Mutations in a nanobody designed against a DUF192 protein

The starting design is a 113-residue nanobody that sets its three CDR loops and part of its framework against a DUF192 domain-containing protein from Candidatus Pacearchaeota. All structures are computed, and designs are judged on their predicted interfaces, with no affinity measured.

Target: MVVINHKGKKINIPAKKVSFFSTGLIFRTKNTKNLWFRNLPKGNFSLTSLFVFFPFLVLWLDEKNNVIDTRIAGPFKLSIKTKRIFSSIIEIPLNKRNIKIINFFVGKGNI

Starting design: DVQLQASGGGSVQAGGSLRLSCVASQNNIKFYLMGWYRQVPGSQRERVALIMDGNAYYAGSVEGRFTISRDNAKNSIYLQMNNLKPEDSAVYYCRAWNDYSYWGQGTQVTVSS

Here is the predicted structure of the unmutated complex.
Amino acid sequence: MVVINHKGKKINIPAKKVSFFSTGLIFRTKNTKNLWFRNLPKGNFSLTSLFVFFPFLVLWLDEKNNVIDTRIAGPFKLSIKTKRIFSSIIEIPLNKRNIKIINFFVGKGNI
Amino acid sequence: DVQLQASGGGSVQAGGSLRLSCVASQNNIKFYLMGWYRQVPGSQRERVALIMDGNAYYAGSVEGRFTISRDNAKNSIYLQMNNLKPEDSAVYYCRAWNDYSYWGQGTQVTVSS
């Protein structure tokens, strides 16, 4: 469980804590746990979804767990980036278990 | 290059029904998530319904009255709106996501007392 801040609201996300060197969602099914990549080197390096077989929501977080960027990413992408400097990432598979979390991030139609 | 075309809005009396349609311009693009949103003047667009992996999810204010469905062959979604109330009056927009999100044009729904 990780507590994050987004648009002035705190939300609890069930997530498995993983290290910088984790393979993440690679070769997993879409029903795998949400992953929290914490204690990353501070920066804006890119992620990949090569050998990930399902779409997922990416949350980029600063060191205080404020959400600083979001994206829905598809499988098999070479590069998934933000322009923002981040300290951790949460990867959330697009599945039935996660629909309330997904709706929280897409439920307001901010343009 | 992806375009979503929403249609089916109109005027009805309270208790009436409407069916909205949203068709994507290309059948060969897979969307991970699709949905319907609505907007009244002075407010943000708000999610009405989402469809993901064949499962439908609704705003509490419309649950039991609205039904979202998807036709993957036509790459389209629909919103069946039953027992309409004046507070359902809004511009309705469809939205779809792949690695980007896309909005359709709005279609006006007006429900009179």
């Amino acid at each position: 469980m990780v507590v994050i801040n987004h648009k002035g609201k705190k939300i609890n996300i069930p997530a498995k804590k993983v290290s910088f060197f984790s393979t993440g969602l690679i070769f997993r099914t879409k029903n795998t746990k949400n992953l929290w990549f914490r204690n990353l080197p501070k920066g804006n390096f890119s992620l990949t979804s090569l050998f990930v077989f399902f779409p997922f929501l990416v949350l980029w977080l600063d060191e205080k767990n404020n959400v600083i960027d979001t994206r829905i990413a598809g499988p098999f992408k070479l590069s998934i980036k933000t322009k923002r400097i981040f300290s951790s990432i949460i990867e959330i598979p697009l599945n039935k278990r996660n629909i309330k979390i997904i709706n929280f991030f897409v439920g307001k139609g901010n343009i | 290059d992806v375009q979503l075309q929403a249609s089916g809005g109109g005027s009805v009396q309270a208790g009436g029904s409407l069916r909205l349609s949203c068709v994507a311009s290309q059948n060969n693009i897979k969307f991970y998530l699709m949905g319907w949103y609505r907007q009244v003047p002075g407010s943000q667009r708000e999610r009405v319904a989402l469809i993901m992996d064949g499962n439908a999810y609704y705003a509490g204010s419309v649950e039991g009255r609205f039904t979202i469905s998807r036709d993957n062959a036509k790459n389209s979604i629909y919103l069946q709106m039953n027992n309409l109330k004046p507070e359902d009056s809004a511009v309705y927009y469809c939205r779809a996501w792949n690695d980007y999100s896309y909005w359709g044009q709005g279609t006006q729904v007006t429900v009179s007392s």

Numbering is sequential along each chain, not by an antibody scheme. The binder's CDR2 and framework lie along the target helix containing I99, N103 and V106, while CDR1 and CDR3 reach target residues between I72 and K77. Mutations are always in the binder, and the parent is the best design so far.

The first design combines L50→I in CDR2 with D99→E in CDR3. L50 rests on target N103 and V106, and D99 forms a salt bridge with target K77 and a hydrogen bond to the G74 backbone. The variant is predicted to engage the target more strongly and becomes the parent. E99 preserves both bonds, while I50 additionally reaches target I99. Fuller packing on the helix may help, though neither mutation is tested alone.

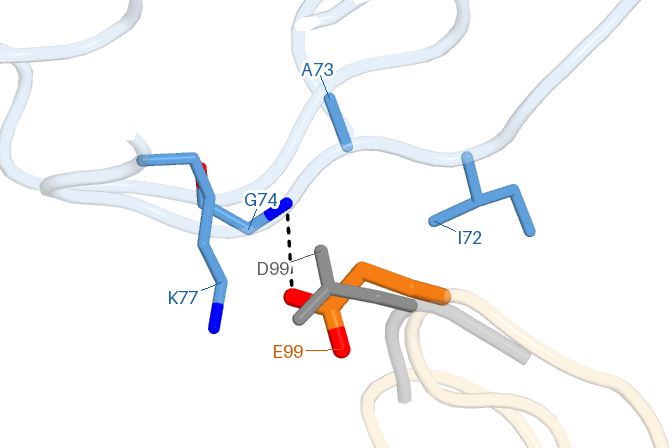
D99→E near target G74 and K77, with the old side chain gray, the new one orange and target residues blue. The close-ups each come from a single predicted structure, whose polar contacts are dashed; the text counts only contacts that most of the models share.

W97→F and E99→K alter CDR3, where W97 covers target I72, V106 and I111, and E99 pairs with target K77. Interaction is predicted to be strongly disfavoured, and no reliable pose emerges. A lysine facing K77 would plausibly turn attraction into repulsion.

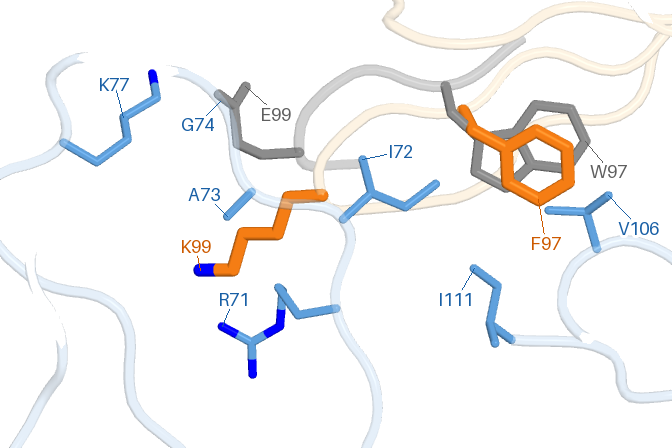
W97→F and E99→K with target I72, K77, V106 and I111.

L33→I changes a CDR1 residue that only grazes target I72, I102 and V106, while W97→Y replaces the ring on target I72, V106 and I111. Introducing them raises predicted affinity, and both are carried forward. Y97 retains the packing and adds a hydrogen bond to the target V106 backbone, while I33 and binder Y32 now meet target L94. Tyrosine seems suited to a greasy patch with an accessible backbone group.

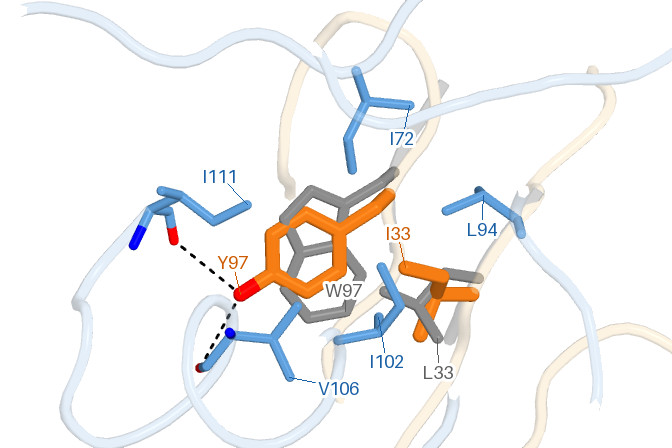
W97→Y and L33→I with target I72, L94, V106 and I111.

I33→G removes the side chain touching target L94, and Y57→D in CDR2 replaces a ring lying on target I99, K100 and N103. This design is expected to engage far less strongly than the parent and has no dependable pose. Glycine may leave a cavity and loosen CDR1, but its effect is not isolated.

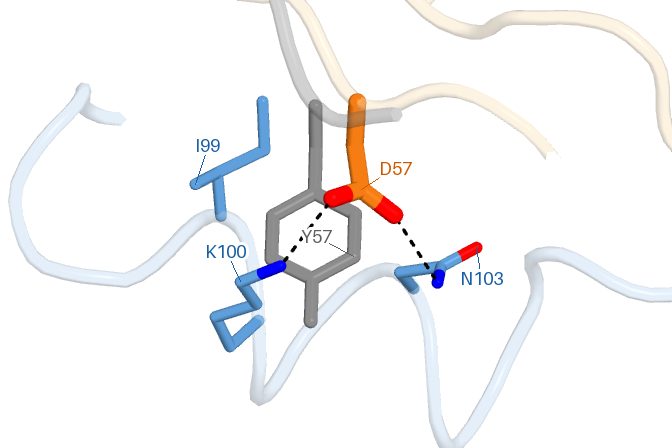
Y57→D with target I99, K100 and N103.

I33→L and Y97→F alter the residue on target L94 and the ring bonded to the target V106 backbone. Interaction is predicted to be disfavoured. F97 packs as tyrosine does but lacks the hydroxyl for that bond, and neither L33 nor binder Y32 contacts target L94. Either loss could explain the decline.

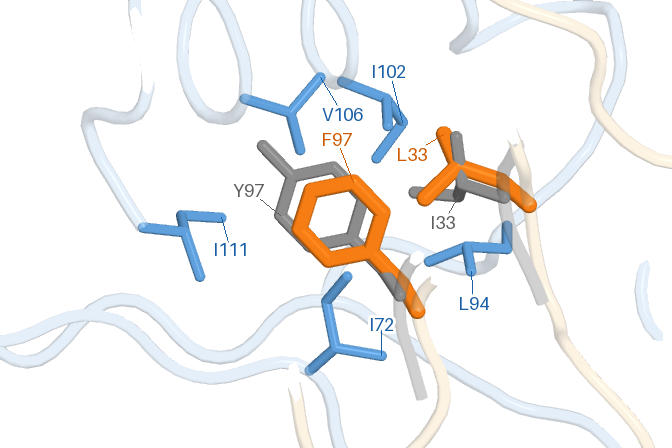
Y97→F and I33→L with target I72, L94, V106 and I111.

I33→F is paired with Y57→D, again changing the contacts with target L94 and with I99, K100 and N103. The pair sharply lowers predicted affinity. D57 gains a salt bridge to target K100 and a hydrogen bond to N103, but F33 settles on target V106, which binder I50 and Y97 both lose. The bulky ring probably crowds out its neighbours.

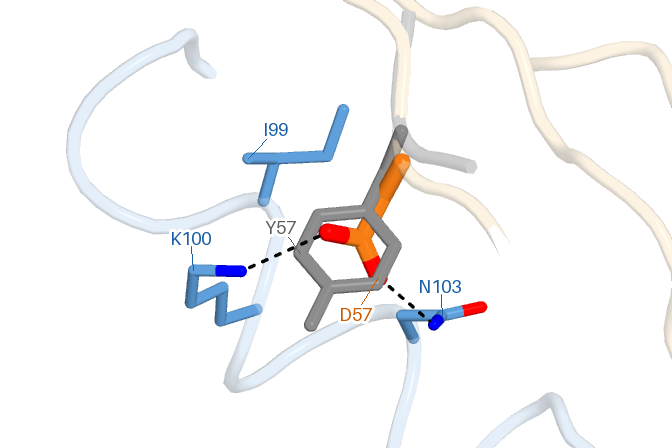
Y57→D beside target I99, K100 and N103.

M52→A, N55→R and Y57→D remodel CDR2. M52 lies against target L94, N95, I99 and I102, N55 against K96, and Y57 against I99, K100 and N103. The variant engages more strongly in the prediction and becomes the parent. A52 makes little contact, but binder I33 and I50 now reach target I102. R55 spans target K96 and I99, and D57 bonds with K100 and N103. Trimming position 52 may let the surrounding residues close in.

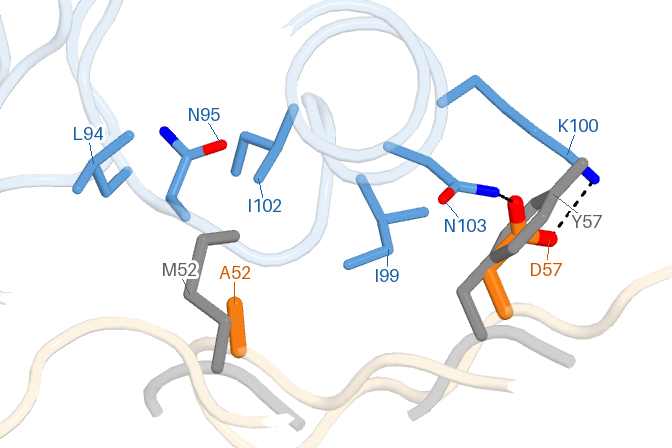
Y57→D and M52→A with target L94, I99, K100, I102 and N103.

R55→N, A56→S and N98→S come next. R55 leans on target K96 and I99, whereas A56 and N98 only brush target I99 and I72, respectively. Modelled interaction is strongly disfavoured. The new residues keep similar contacts, yet binder D53 loses target N95 and its hydrogen bond to the K96 backbone, and binder Y32 leaves target L94. Arginine may help position the CDR2 loop.

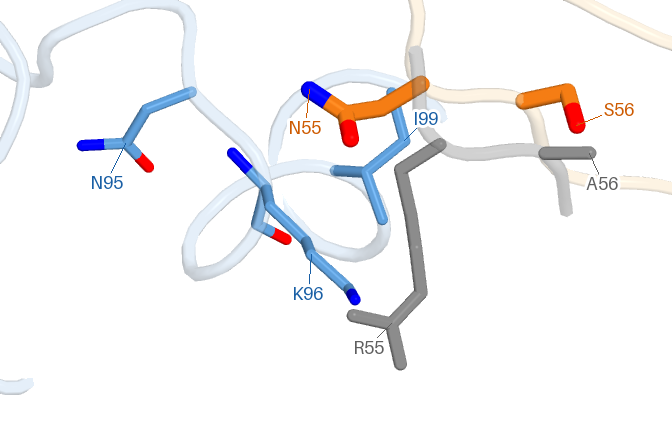
R55→N and A56→S with target N95, K96 and I99.

D53→W accompanies N98→S. D53 forms a salt bridge with target K30, touches N95 and bonds to the K96 backbone, while N98 scarcely meets the target. These mutations greatly lower expected affinity, leaving the pose uncertain. A large, uncharged indole is probably a poor substitute for a compact acid among lysines.

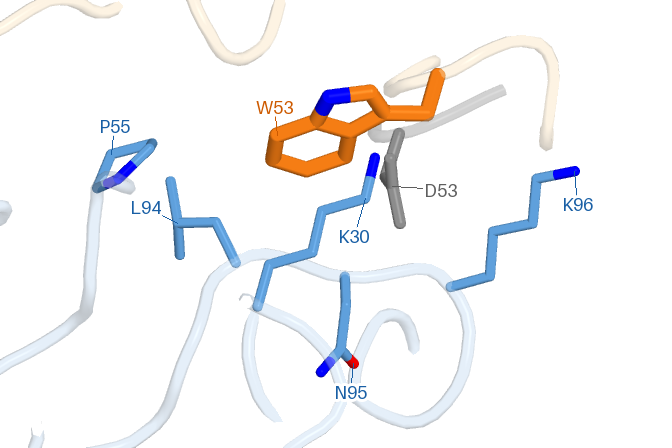
D53→W with target K30, N95 and K96.

Y32→W, I50→V and N98→H touch all three loops. Y32 contacts target P55, I72, G74 and L94, I50 contacts I99, I102, N103 and V106, and N98 skims I72. Predicted engagement is far weaker than the parent's, without a credible pose. Tryptophan could overfill one site and valine underfill another, but the cause is unresolved.

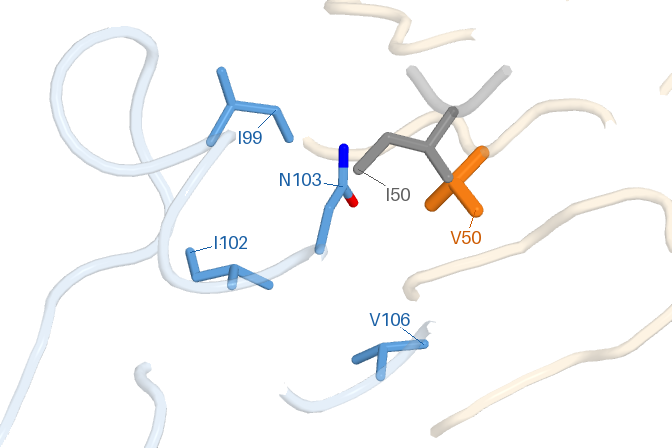
I50→V with target I99, I102, N103 and V106.

A56→T changes a residue at the fringe of target I99, and Y97→W replaces the ring on target I72, V106 and I111. Interaction is computed to be heavily disfavoured. T56 remains marginal, while W97 loses target I111 and the hydrogen bond to the V106 backbone, which suggests that position 97 is the main cause.

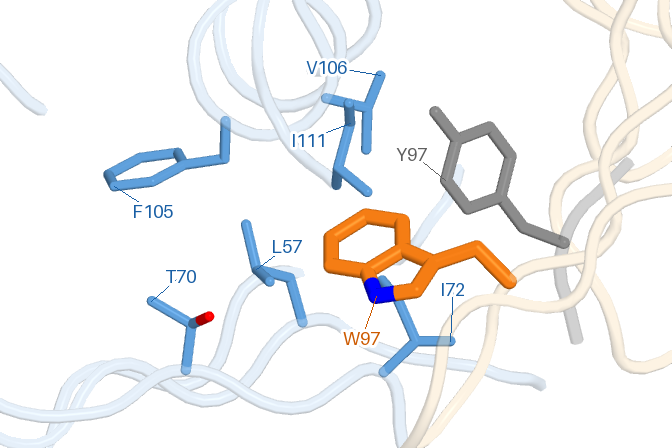
Y97→W with target I72, V106 and I111.

A52→M and R55→N restore two starting residues, replacing an alanine barely touching target I99 and I102 and an arginine on K96 and I99. Predicted affinity falls steeply. M52 regains its broad contacts, but N55 touches only target K96, binder I50 loses target I102, and binder D53 again loses its backbone bond. More contact at one position apparently need not mean a better overall fit.

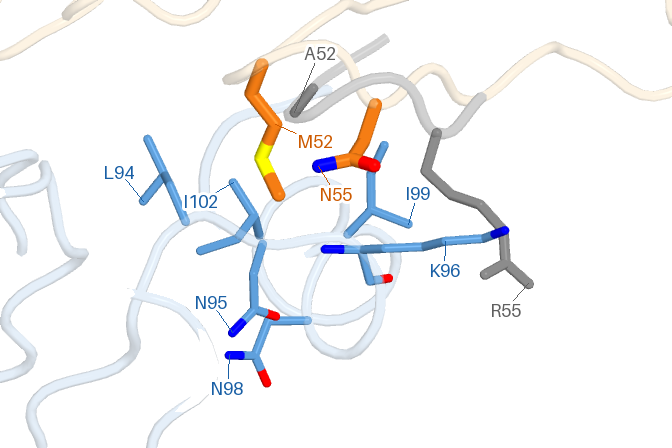
A52→M and R55→N with target L94, N95, K96, I99 and I102.

I33→M and R55→Y replace the residues on target L94 and I102 and on K96 and I99. The variant is predicted to engage much less strongly. M33 trades target L94 for V106, Y55 misses target I99, and binder I50 loses target I102 and V106. Like phenylalanine, methionine at 33 may intrude on the space I50 uses.

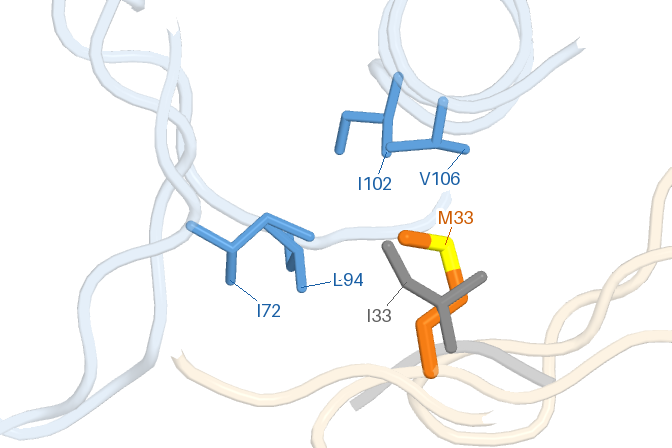
I33→M with target L94, I102 and V106.

A56→S alters the faint contact with target I99, and D57→Y replaces the acid bonded to target K100 and N103. Predicted interaction is essentially unaffected, and the parent is retained. S56 stays peripheral, and Y57 lies across target I99, K100 and N103, so ring packing seems to offset the lost polar bonds. This also suggests that the earlier CDR2 gain comes mainly from position 52, 55 or both.

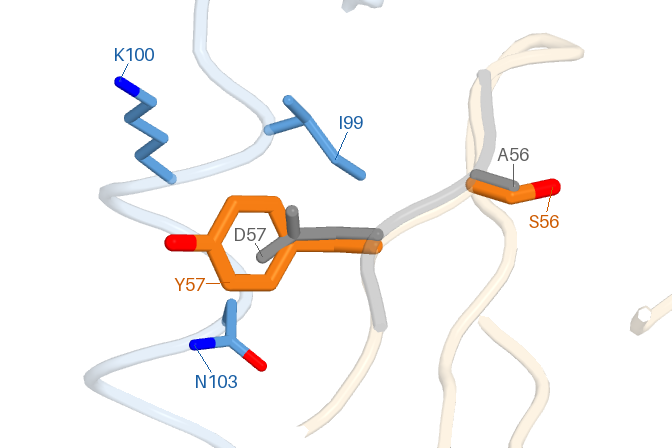
D57→Y and A56→S with target I99, K100 and N103.

D53→G and R55→L remove the acid paired with target K30 and the arginine on target K96 and I99. Together they markedly lower modelled affinity. G53 only grazes target L94, L55 meets N95 and K96, and the binder shifts, pulling its Y32 off target P55, I72 and G74. The original pair probably helps fix the binder's orientation.

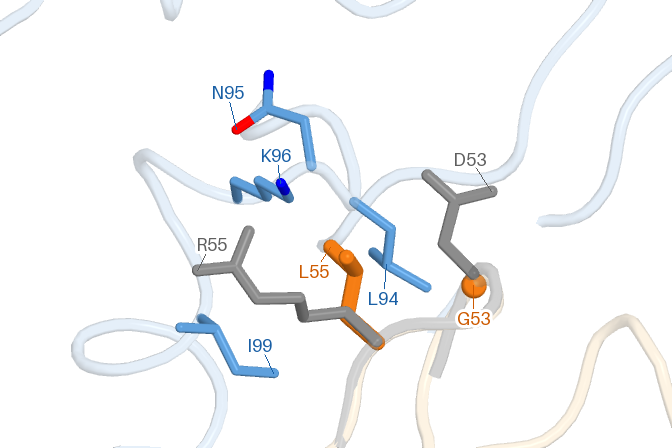
D53→G and R55→L with target L94, N95, K96 and I99, the old binder laid onto the new pose.

Y32→L, D53→K and E99→A replace the ring on target P55, I72, G74 and L94 and the acids paired with target K30 and K77. Engagement is expected to be far weaker, and the binder cannot be placed reliably. Losing both acids and adding a positive charge near target lysines is a plausible cause.

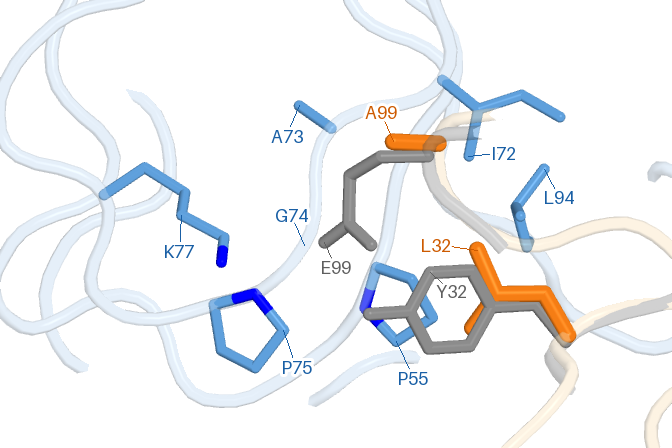
Y32→L and E99→A with target P55, I72, G74 and K77, the variant laid onto the earlier design's pose.

Y97→I and E99→S change the CDR3 residues bonded to the target V106 backbone and to target G74 and K77. Interaction is strongly disfavoured in the prediction, with no trustworthy pose. Isoleucine has no hydroxyl and serine no charge, so both attachments probably suffer.

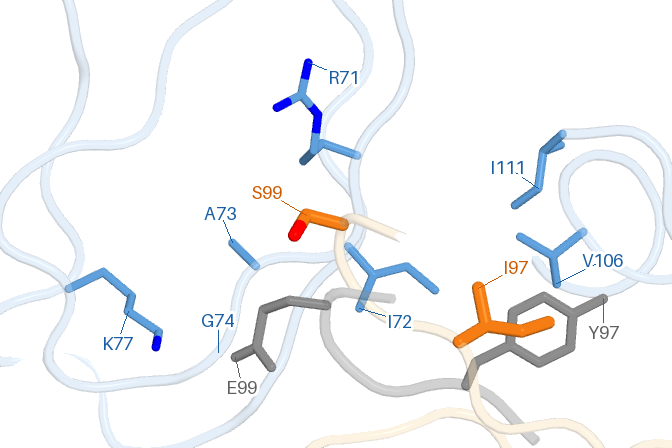
E99→S and Y97→I with target I72, G74, K77 and V106.

The best design overall carries L33→I, L50→I, M52→A, N55→R, Y57→D, W97→Y and D99→E. It ranks far above the start, and its interface is predicted with confidence.

Best design: DVQLQASGGGSVQAGGSLRLSCVASQNNIKFYIMGWYRQVPGSQRERVAIIADGRADYAGSVEGRFTISRDNAKNSIYLQMNNLKPEDSAVYYCRAYNEYSYWGQGTQVTVSS

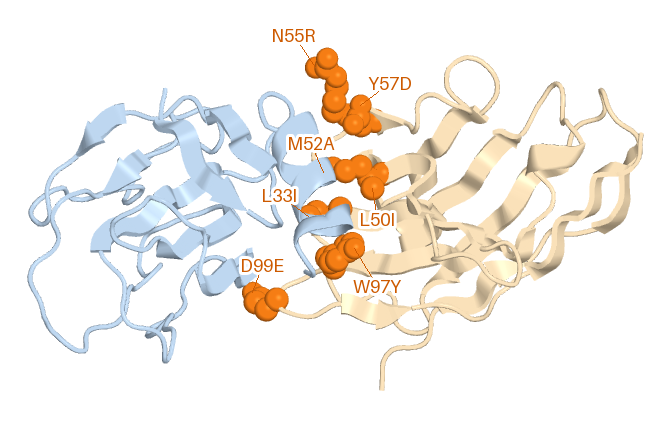
The final complex, with the target pale blue, the binder pale orange and side chains that differ from the start as orange spheres.

The predictions favour a snug hydrophobic centre bordered by acids, although mutations always come in groups and individual roles are inferred. In the binder, I33 and I50 cover target L94, I99, I102 and V106, Y32 lies against target P55 and I72, and Y97 combines packing with a hydrogen bond to the target V106 backbone. Acids at binder positions 53 and 99 meet target K30 and K77, while framework Y37 and R47 bond to the target helix. A small residue at binder position 52 together with arginine at 55 is preferred, and 57 appears to accept aspartate or tyrosine. The predictions argue against removing or reversing the charges at 53 and 99, replacing the tyrosine at 97, and placing glycine or a larger side chain at 33.